Biochemist: The target is a fungal BolA-like protein, and the binder is an antibody Fv.
Target sequence: MFRATGITKLQSSATRFLNAQTTTRRSYTQILSDLERQIHTKLMRSHLQPTSLEVSDISGGCGSMFAINIVSPEFKGLGMVKQHKLVNEVLKEEIKGWHGLQLSTKAE
Starting design: VH: EVQLVESGGGLVKPGGSLRLSCAASGYTFDLVSAHWVRQAPGKGLEWIGYIGLFNDYTHYNEKFKTRFTISVDKAKNSAYLQMNSLRAEDTAVYYCTRVTLTTPALDYWGQGTLVTVSS VL: DIQMTQSPSSLSASVGDRVTITCRASEDIDGMLAWYQQKPGKVPKLLIYDASTLQTGVPSRFSGTGSGTDYTLTISSLQPEDVATYFCQQYKSRSYTFGQGTKLEIK

Structure prediction before any mutation:
């Protein structure tokens, strides 16, 4: 590019990196695996209706360990064990195939 | 077998109050929310609000929030709709219904109880 | 509140016809939509939730499709017992709302 702002001169490695990487098929801003998306959708469509929800496969893409951060008004008045029980009930079939779950729940 | 039975409907004068009951059986009470929906004669469905039976959390249609209150008595497996300052426009069949954690729609409906507000 | 608009308000069709009822939300509801059937003199009954998932016991001639703001209930071959008013309902918001209803008649 005209180089860039200001004055020119320097061809930077950052510019070449960006150009070379724009040919990838994936968008770095929307990376959710199919499994992460399925779990996210199931929790969002449940009665919990989270106000904030993050789902991550923490097994390196193997789909066997997940971290879930979920905020729901439906957790109000419940201790952490009961909050986790509600999440586990929504995901009870999916959890059968997992080696681990890191779960963070918050009422507000 | 899931059953929801409403009671407490009847004739009431404008400005009056009425308390509807919904007796529930046949399911795990602590994994559901209880909803109230009404239907004026010849009209469509209007959602009033719910109470979560696992946490007593309530949420209301803003139209009713100042006059109607939803509560629960878990020992009796019952939910209630307290209606105050009733008007002719509140004349309707009132339904009790439910939502579960995994089926987030109104999957079972009671038979309804008629409330008539008239001089 | 998310407004739900059904179309048409009423329709008549013959037994065996394919019937389509549409529901439009005032904003994206991400498939968080249910369909209900209310036969004359009866209470409403859940037909479909999550836009396309049939409730247990609902005949397979009923189906639902749609995404975003536009949703459709289809009856593939109308039967006499399908005379009813049909309502859509969104649950994307905690303030649930119904469409105004579509009255379906035979003939």
């Amino acid at each position: 590019m005209f180089r860039a702002t200001g004055i020119t001169k320097l061809q930077s490695s950052a510019t070449r990196f960006l150009n070379a990487q724009t040919t990838t098929r994936r968008s770095y801003t929307q990376i959710l695996s199919d499994l992460e998306r399925q779990i996210h959708t199931k929790l969002m469509r449940s009665h919990l209706q989270p106000t904030s929800l993050e789902v991550s496969d923490i097994s390196g893409g193997c789909g066997s360990m997940f971290a879930i951060n979920i905020v729901s008004p439906e957790f109000k008045g419940l201790g952490m064990v009961k909050q986790h029980k509600l999440v586990n009930e929504v995901l009870k079939e999916e959890i059968k195939g997992w080696h681990g779950l890191q779960l963070s729940t918050k009422a507000e | 077998e899931v059953q929801l039975v409403e009671s407490g409907g009847g004739l009431v004068k404008p400005g009056g109050s009425l308390r509807l009951s919904c007796a529930a059986s046949g399911y795990t009470f602590d994994l559901v929310s209880a909803h109230w929906v009404r239907q004026a004669p010849g009209k469509g469905l209007e959602w009033i609000g719910y109470i979560g039976l696992f946490n007593d959390y309530t949420h209301y249609n803003e139209k009713f929030k100042t006059r109607f209150t939803i509560s629960v008595d878990k020992a009796k497996n019952s939910a209630y709709l307290q209606m105050n300052s009733l008007r002719a426009e509140d004349t309707a069949v009132y339904y009790c219904t439910r939502v579960t954690l995994t089926t987030p729609a109104l999957d079972y409906w009671g038979q309804g109880t008629l409330v008539t507000v008239s001089s | 509140d998310i407004q739900m608009t059904q179309s048409p308000s009423s329709l008549s069709a013959s037994v065996g016809d394919r019937v389509t009822i549409t529901c439009r939300a005032s904003e994206d509801i991400d498939g968080m939509l249910a369909w209900y059937q209310q036969k004359p003199g009866k209470v409403p009954k859940l037909l479909i939730y999550d836009a396309s998932t049939l409730q247990t016991g609902v005949p397979s001639r009923f189906s639902g499709t749609g995404s975003g703001t536009d949703y459709t209930l289809t009856i593939s071959s109308l039967q006499p017992e399908d005379v009813a008013t049909y309502f859509c309902q969104q649950y994307k918001s905690r303030s649930y709302t119904f469409g105004q209803g579509t009255k379906l008649e035979i003939k």
Where is the site?

Structural biologist: It spans Met44 to Thr51 and Ser72 to Leu78, plus helical Leu86 and Glu89. Binder residues carry H: or L: for heavy or light chain, numbered sequentially along each; target residues have no prefix. All structures and outcomes here are computed, not measured.

Biochemist: L:Arg94 forms a salt bridge with Glu74, hydrogen-bonds to the Leu48 and Gln49 backbone, and packs against Gln49 and Pro73. Does L:R94N gain or lose predicted affinity?

Structural biologist: It loses a great deal, and no reliable pose emerges. Asparagine is presumably too short to span those partners, and it has no charge to offer Glu74.

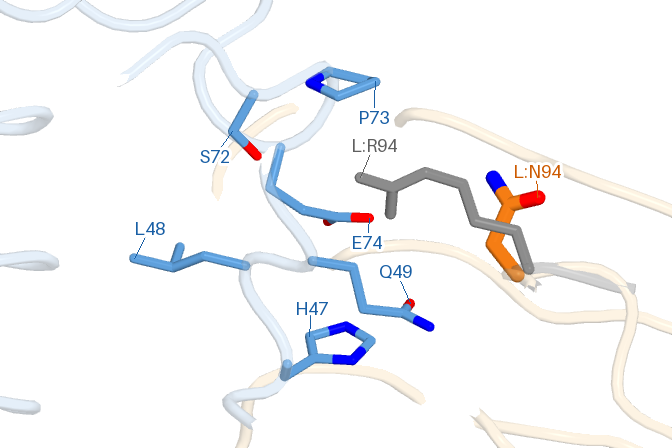
L:R94N, overlaid on the earlier pose near Leu48, Gln49, Pro73 and Glu74, with the old side chain gray, the new orange and target residues blue. Only one of the repeated predictions is pictured each time, with dashes for its possible hydrogen bonds; the discussion ignores those that don't recur across predictions.

Biochemist: H:Asp107 has no lasting target contact. Is H:D107P a predicted upgrade or downgrade?

Structural biologist: An upgrade, and it is carried forward. The proline makes no contact either, but H:Pro104 now packs against Gln49. A stiffer heavy CDR3 may position that residue better.

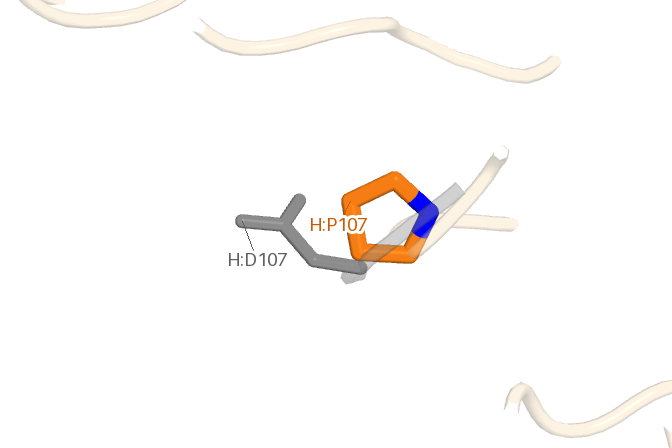
H:D107P, with no target residue close enough to draw.

Biochemist: H:Leu101 grazes His47, H:Thr103 grazes Arg45, and H:Thr102 has no steady partner. With H:L101Q/H:T102E/H:T103G, would modelled binding remain the same?

Structural biologist: No, it would increase, so all three stay. The glutamine brushes His47 and Glu89, the glycine brushes Arg45, Ser46 and His47, and the glutamate stays clear. Glycine may let the loop settle closer, but no single edit can be credited.

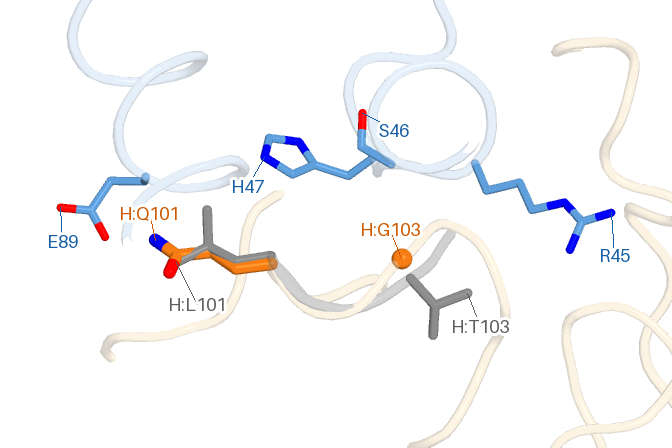
H:L101Q and H:T103G beside Arg45, Ser46, His47 and Glu89.

Biochemist: H:Phe54 now only skims Leu78, and L:Lys92 makes no stable contact. Does H:F54I/L:K92R tend to improve or spoil predicted binding?

Structural biologist: It tends to improve it, and both are kept. The isoleucine packs against Leu78, the arginine grazes Met44, and H:Asn55 gains a hydrogen bond to the Pro73 backbone and packing against Glu74. A compact hydrophobic residue may fit better here, though the arginine could contribute.

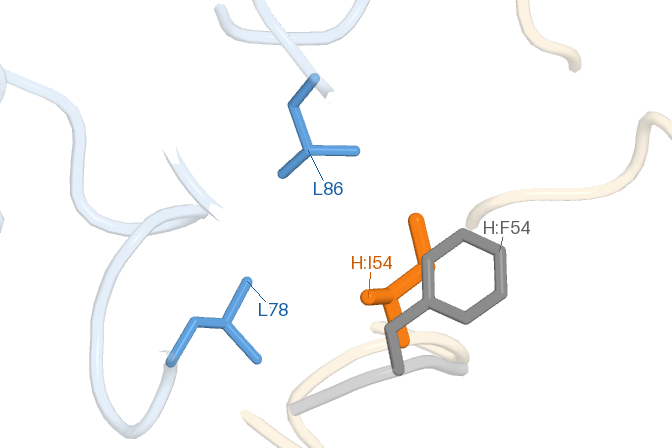
H:F54I beside Leu78 and Leu86.

Biochemist: L:Asp30 and L:Tyr91 hydrogen-bond through their backbones to Arg45 and Gln49, respectively. What happens to modelled binding with L:D30R/L:Y91W?

Structural biologist: It probably deteriorates. Both bonds survive, but L:Arg94 stops packing against Gln49. A positive charge near Arg45 may be unwelcome, or tryptophan too bulky.

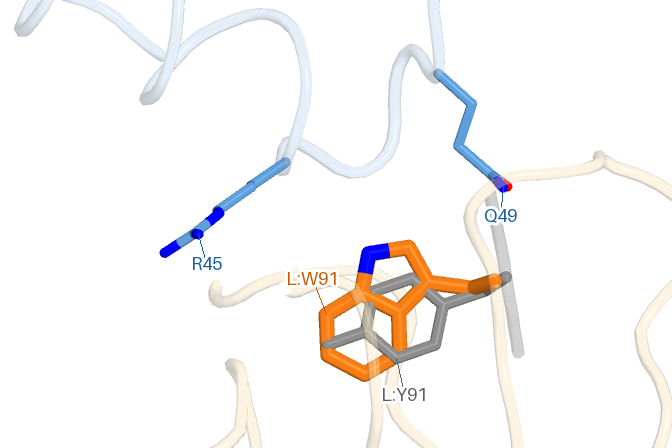
L:Y91W beside Arg45 and Gln49.

Biochemist: H:Pro104 rests on Arg45, Ser46 and Gln49, L:Tyr96 brushes Gln49, and L:Arg94 has its original partners. Does H:P104N/L:R94M/L:Y96T gain or lose predicted affinity?

Structural biologist: It loses heavily. The asparagine hydrogen-bonds to the Ser46 backbone, but the threonine makes no contact and L:Tyr91 loses its bond. Methionine still packs against Gln49 and Pro73 without arginine's polar interactions, suggesting that packing alone is insufficient there.

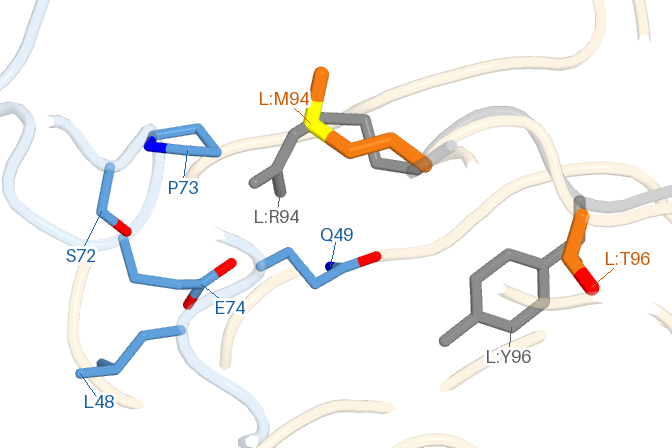
L:R94M and L:Y96T near Leu48, Gln49, Pro73 and Glu74.

Biochemist: H:Ile54 packs against Leu78, L:Asp50 against Arg45, and L:Tyr91 bonds to Gln49. Is H:I54Q/L:D50Y/L:Y91L a predicted upgrade or downgrade?

Structural biologist: A large downgrade. The new tyrosine bonds to the Arg45 backbone and the leucine keeps the Gln49 bond, but glutamine only skims Leu78 and Leu86, and H:Asn55 loses its recent gains. A polar residue may suit those leucines poorly, though the other edits could share the blame.

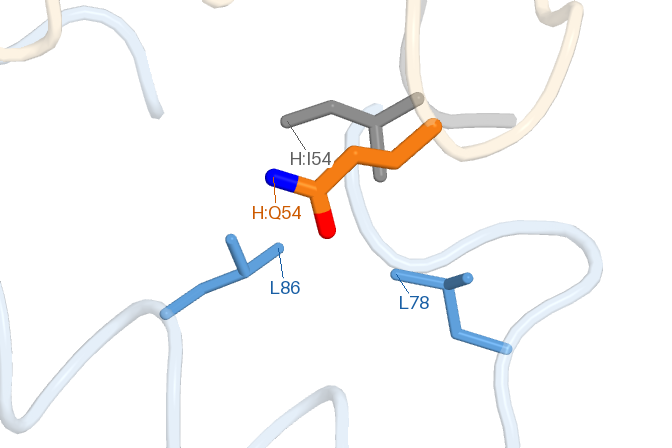
H:I54Q beside Leu78 and Leu86.

Biochemist: H:Val99 lightly touches His47, as L:Tyr96 does Gln49. With H:V99T/L:Y96D, would modelled binding remain the same?

Structural biologist: No, it would decrease. Neither replacement holds a contact, although H:Gln101 now packs against His47. Perhaps the old residues help shape the binding surface, and more polar ones do it less well.

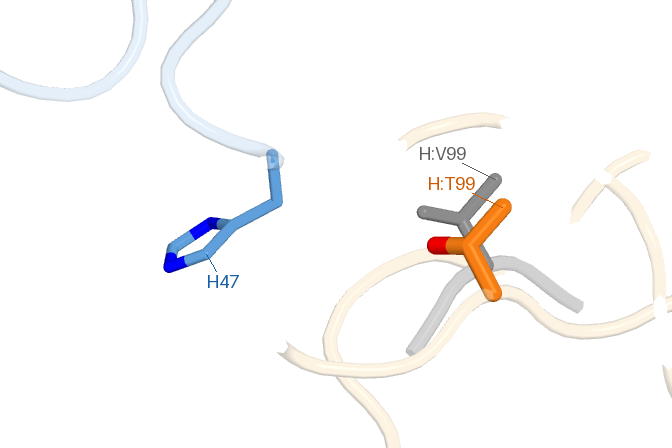
H:V99T near His47.

Biochemist: Neither H:Phe29 nor H:Gly52 steadily contacts the target. Does H:F29E/H:G52S tend to improve or spoil predicted binding?

Structural biologist: It tends to improve it, making this the best design so far. The serine hydrogen-bonds to Glu74, while the glutamate finds no partner. H:Ile54 shifts from Leu78 to Leu86, and L:Arg94 gives up its packing against Gln49. A hydroxyl donating to the Glu74 carboxylate is the likeliest explanation, though it is not isolated.

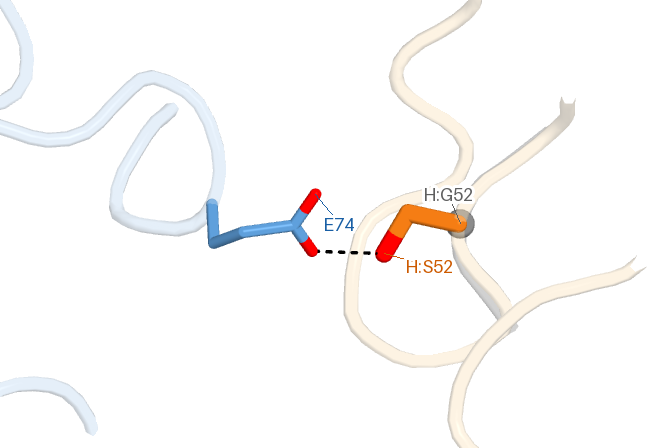
H:G52S beside Glu74.

Biochemist: H:Tyr57 lies against Pro73 and Lys76, H:Gly103 skims Arg45 through His47, and L:Tyr96 brushes Gln49. What happens to modelled binding with H:Y57V/H:G103Y/L:Y96L?

Structural biologist: It probably deteriorates sharply. Valine only grazes Lys76, the new tyrosine only grazes Arg45, and leucine makes no contact. H:Asn55 comes off Leu78, and H:Pro104 off Arg45. Valine likely cannot cover what the ring did, and bulk at H:103 may displace the loop.

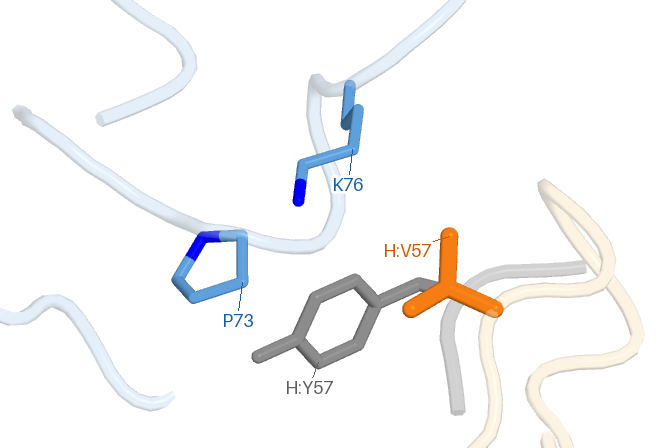
H:Y57V beside Pro73 and Lys76.

Biochemist: L:Asp50 packs against Arg45, and L:Arg94 still links the Leu48 and Gln49 backbone to Pro73 and Glu74. Does L:D50E/L:R94V gain or lose predicted affinity?

Structural biologist: It loses much of it. Glutamate keeps the Arg45 contact, but valine merely packs against Gln49, and H:Tyr50 also loses its hydrogen bond to Glu74. Removing the arginine is the more plausible cause.

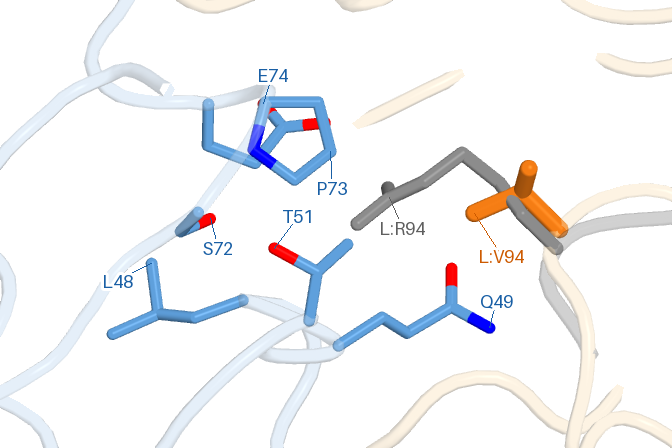
L:R94V near Leu48, Gln49, Pro73 and Glu74.

Biochemist: H:Gln101 brushes His47 and Glu89, and L:Asp50 sits against Arg45. Is H:Q101R/L:D50Y a predicted upgrade or downgrade?

Structural biologist: A downgrade, despite a new salt bridge from the arginine to Glu89 and the tyrosine's packing against Arg45. The contacts don't explain it, though losing an acid beside Arg45 might matter.

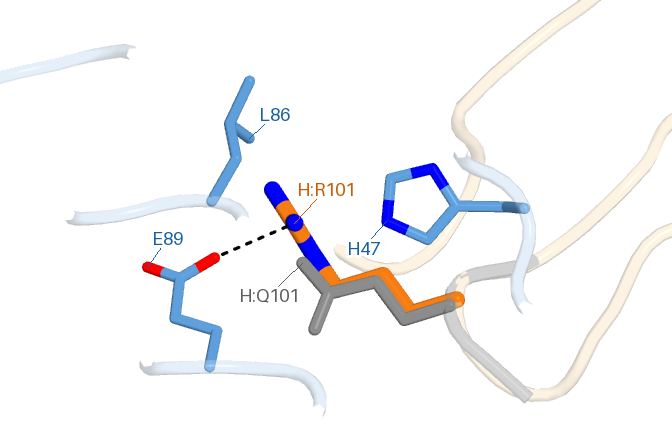
H:Q101R near His47, Leu86 and Glu89.

Biochemist: H:Gly103 skims Arg45 through His47, and L:Tyr91 has its backbone bond to Gln49. With H:G103E/L:Y91S, would modelled binding remain the same?

Structural biologist: No, it would fall steeply. Glutamate makes no steady contact, serine only grazes Gln49, and H:Pro104 leaves Ser46 and Gln49. The glycine and the tyrosine ring may each help seat that proline.

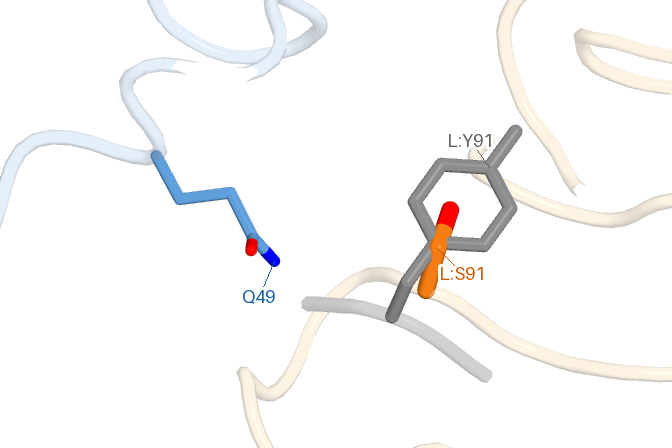
L:Y91S beside Gln49.

Biochemist: L:Tyr91 bonds to Gln49, and L:Arg94 bridges that loop and Glu74. Does L:Y91L/L:R94F tend to improve or spoil predicted binding?

Structural biologist: It tends to spoil it badly. Leucine loses contact, phenylalanine only packs against Gln49, and H:Pro104 loses its packing. New hydrogen bonds to Gln49 from H:Tyr50 and L:Tyr96 apparently cannot replace the arginine's network.

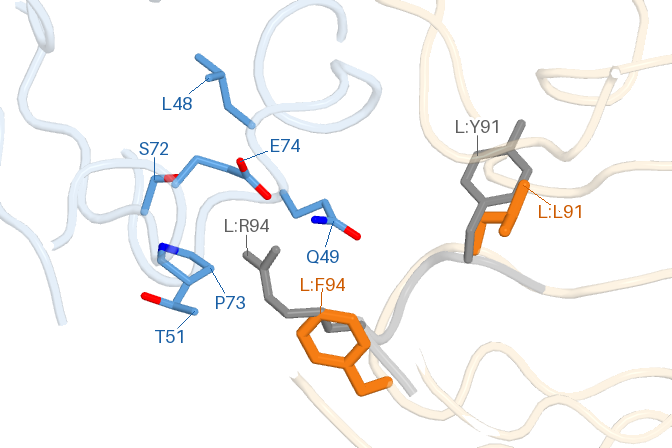
L:Y91L and L:R94F near Leu48, Gln49, Pro73 and Glu74.

Biochemist: H:Tyr50 and H:Ser52 both hydrogen-bond to Glu74. What happens to modelled binding with H:Y50L/H:S52G?

Structural biologist: It probably deteriorates. Neither replacement contacts the target, and H:Ile54 slides back from Leu86 to Leu78. Glu74 presumably misses its hydroxyl donors.

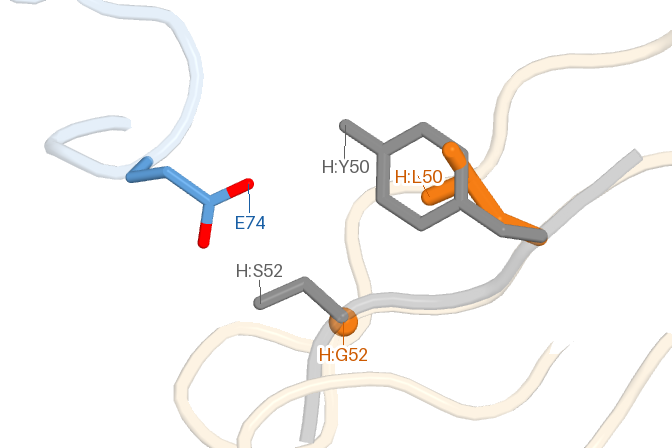
H:Y50L and H:S52G near Glu74.

Biochemist: H:Ser52 bonds to Glu74, H:Ile54 packs against Leu86, and H:Gln101 brushes His47 and Glu89. Does H:S52G/H:I54L/H:Q101P gain or lose predicted affinity?

Structural biologist: It loses affinity in the model. The serine's bond disappears, leucine only skims Leu78 and Leu86, and proline grazes His47. H:Asn55 stops packing against Glu74, and H:Pro104 against Arg45. This fits a useful role for the serine, without proving it.

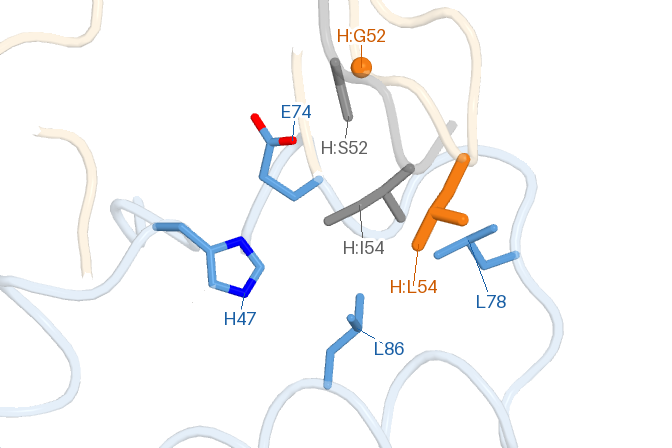
H:S52G and H:I54L near His47, Glu74, Leu78 and Leu86.

Biochemist: Which design is best overall, and what does this target want?

Structural biologist: The one carrying H:F29E/H:G52S/H:F54I/H:L101Q/H:T102E/H:T103G/H:D107P/L:K92R. It is predicted to bind far better than the start, with a confidently modelled interface.
Final design: VH: EVQLVESGGGLVKPGGSLRLSCAASGYTEDLVSAHWVRQAPGKGLEWIGYISLINDYTHYNEKFKTRFTISVDKAKNSAYLQMNSLRAEDTAVYYCTRVTQEGPALPYWGQGTLVTVSS VL: DIQMTQSPSSLSASVGDRVTITCRASEDIDGMLAWYQQKPGKVPKLLIYDASTLQTGVPSRFSGTGSGTDYTLTISSLQPEDVATYFCQQYRSRSYTFGQGTKLEIK

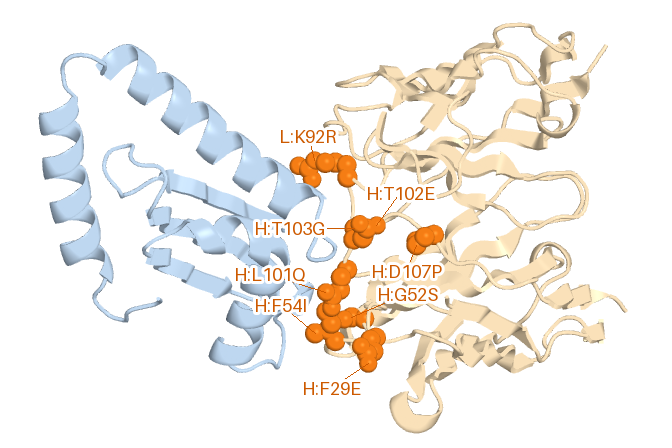
The final complex, with the target pale blue, the binder pale orange and side chains that differ from the start as orange spheres.

Structural biologist: Above all, the predictions favor arginine at L:94, long and positive enough to join Glu74 to the Leu48 and Gln49 backbone. Every variant replacing it fares far worse. They also favor hydroxyl donors for Glu74 at H:50 and H:52, asparagine at H:55 for the neighboring backbone, a compact hydrophobic residue at H:54 for Leu86, and an aromatic ring at H:57 over Pro73 and Lys76.

Around Arg45 through Gln49, they favor H:Pro104 for packing, supported by H:Gly103 and H:Pro107, with aspartates at L:30 and L:50 and tyrosines at L:91 and L:96. Most of these preferences come from combined edits, so they are less certain. They argue against uncharged residues at L:94, side chains at H:103 and stripping Glu74 of its partners, and they show that a new salt bridge or hydrogen bond need not improve the design.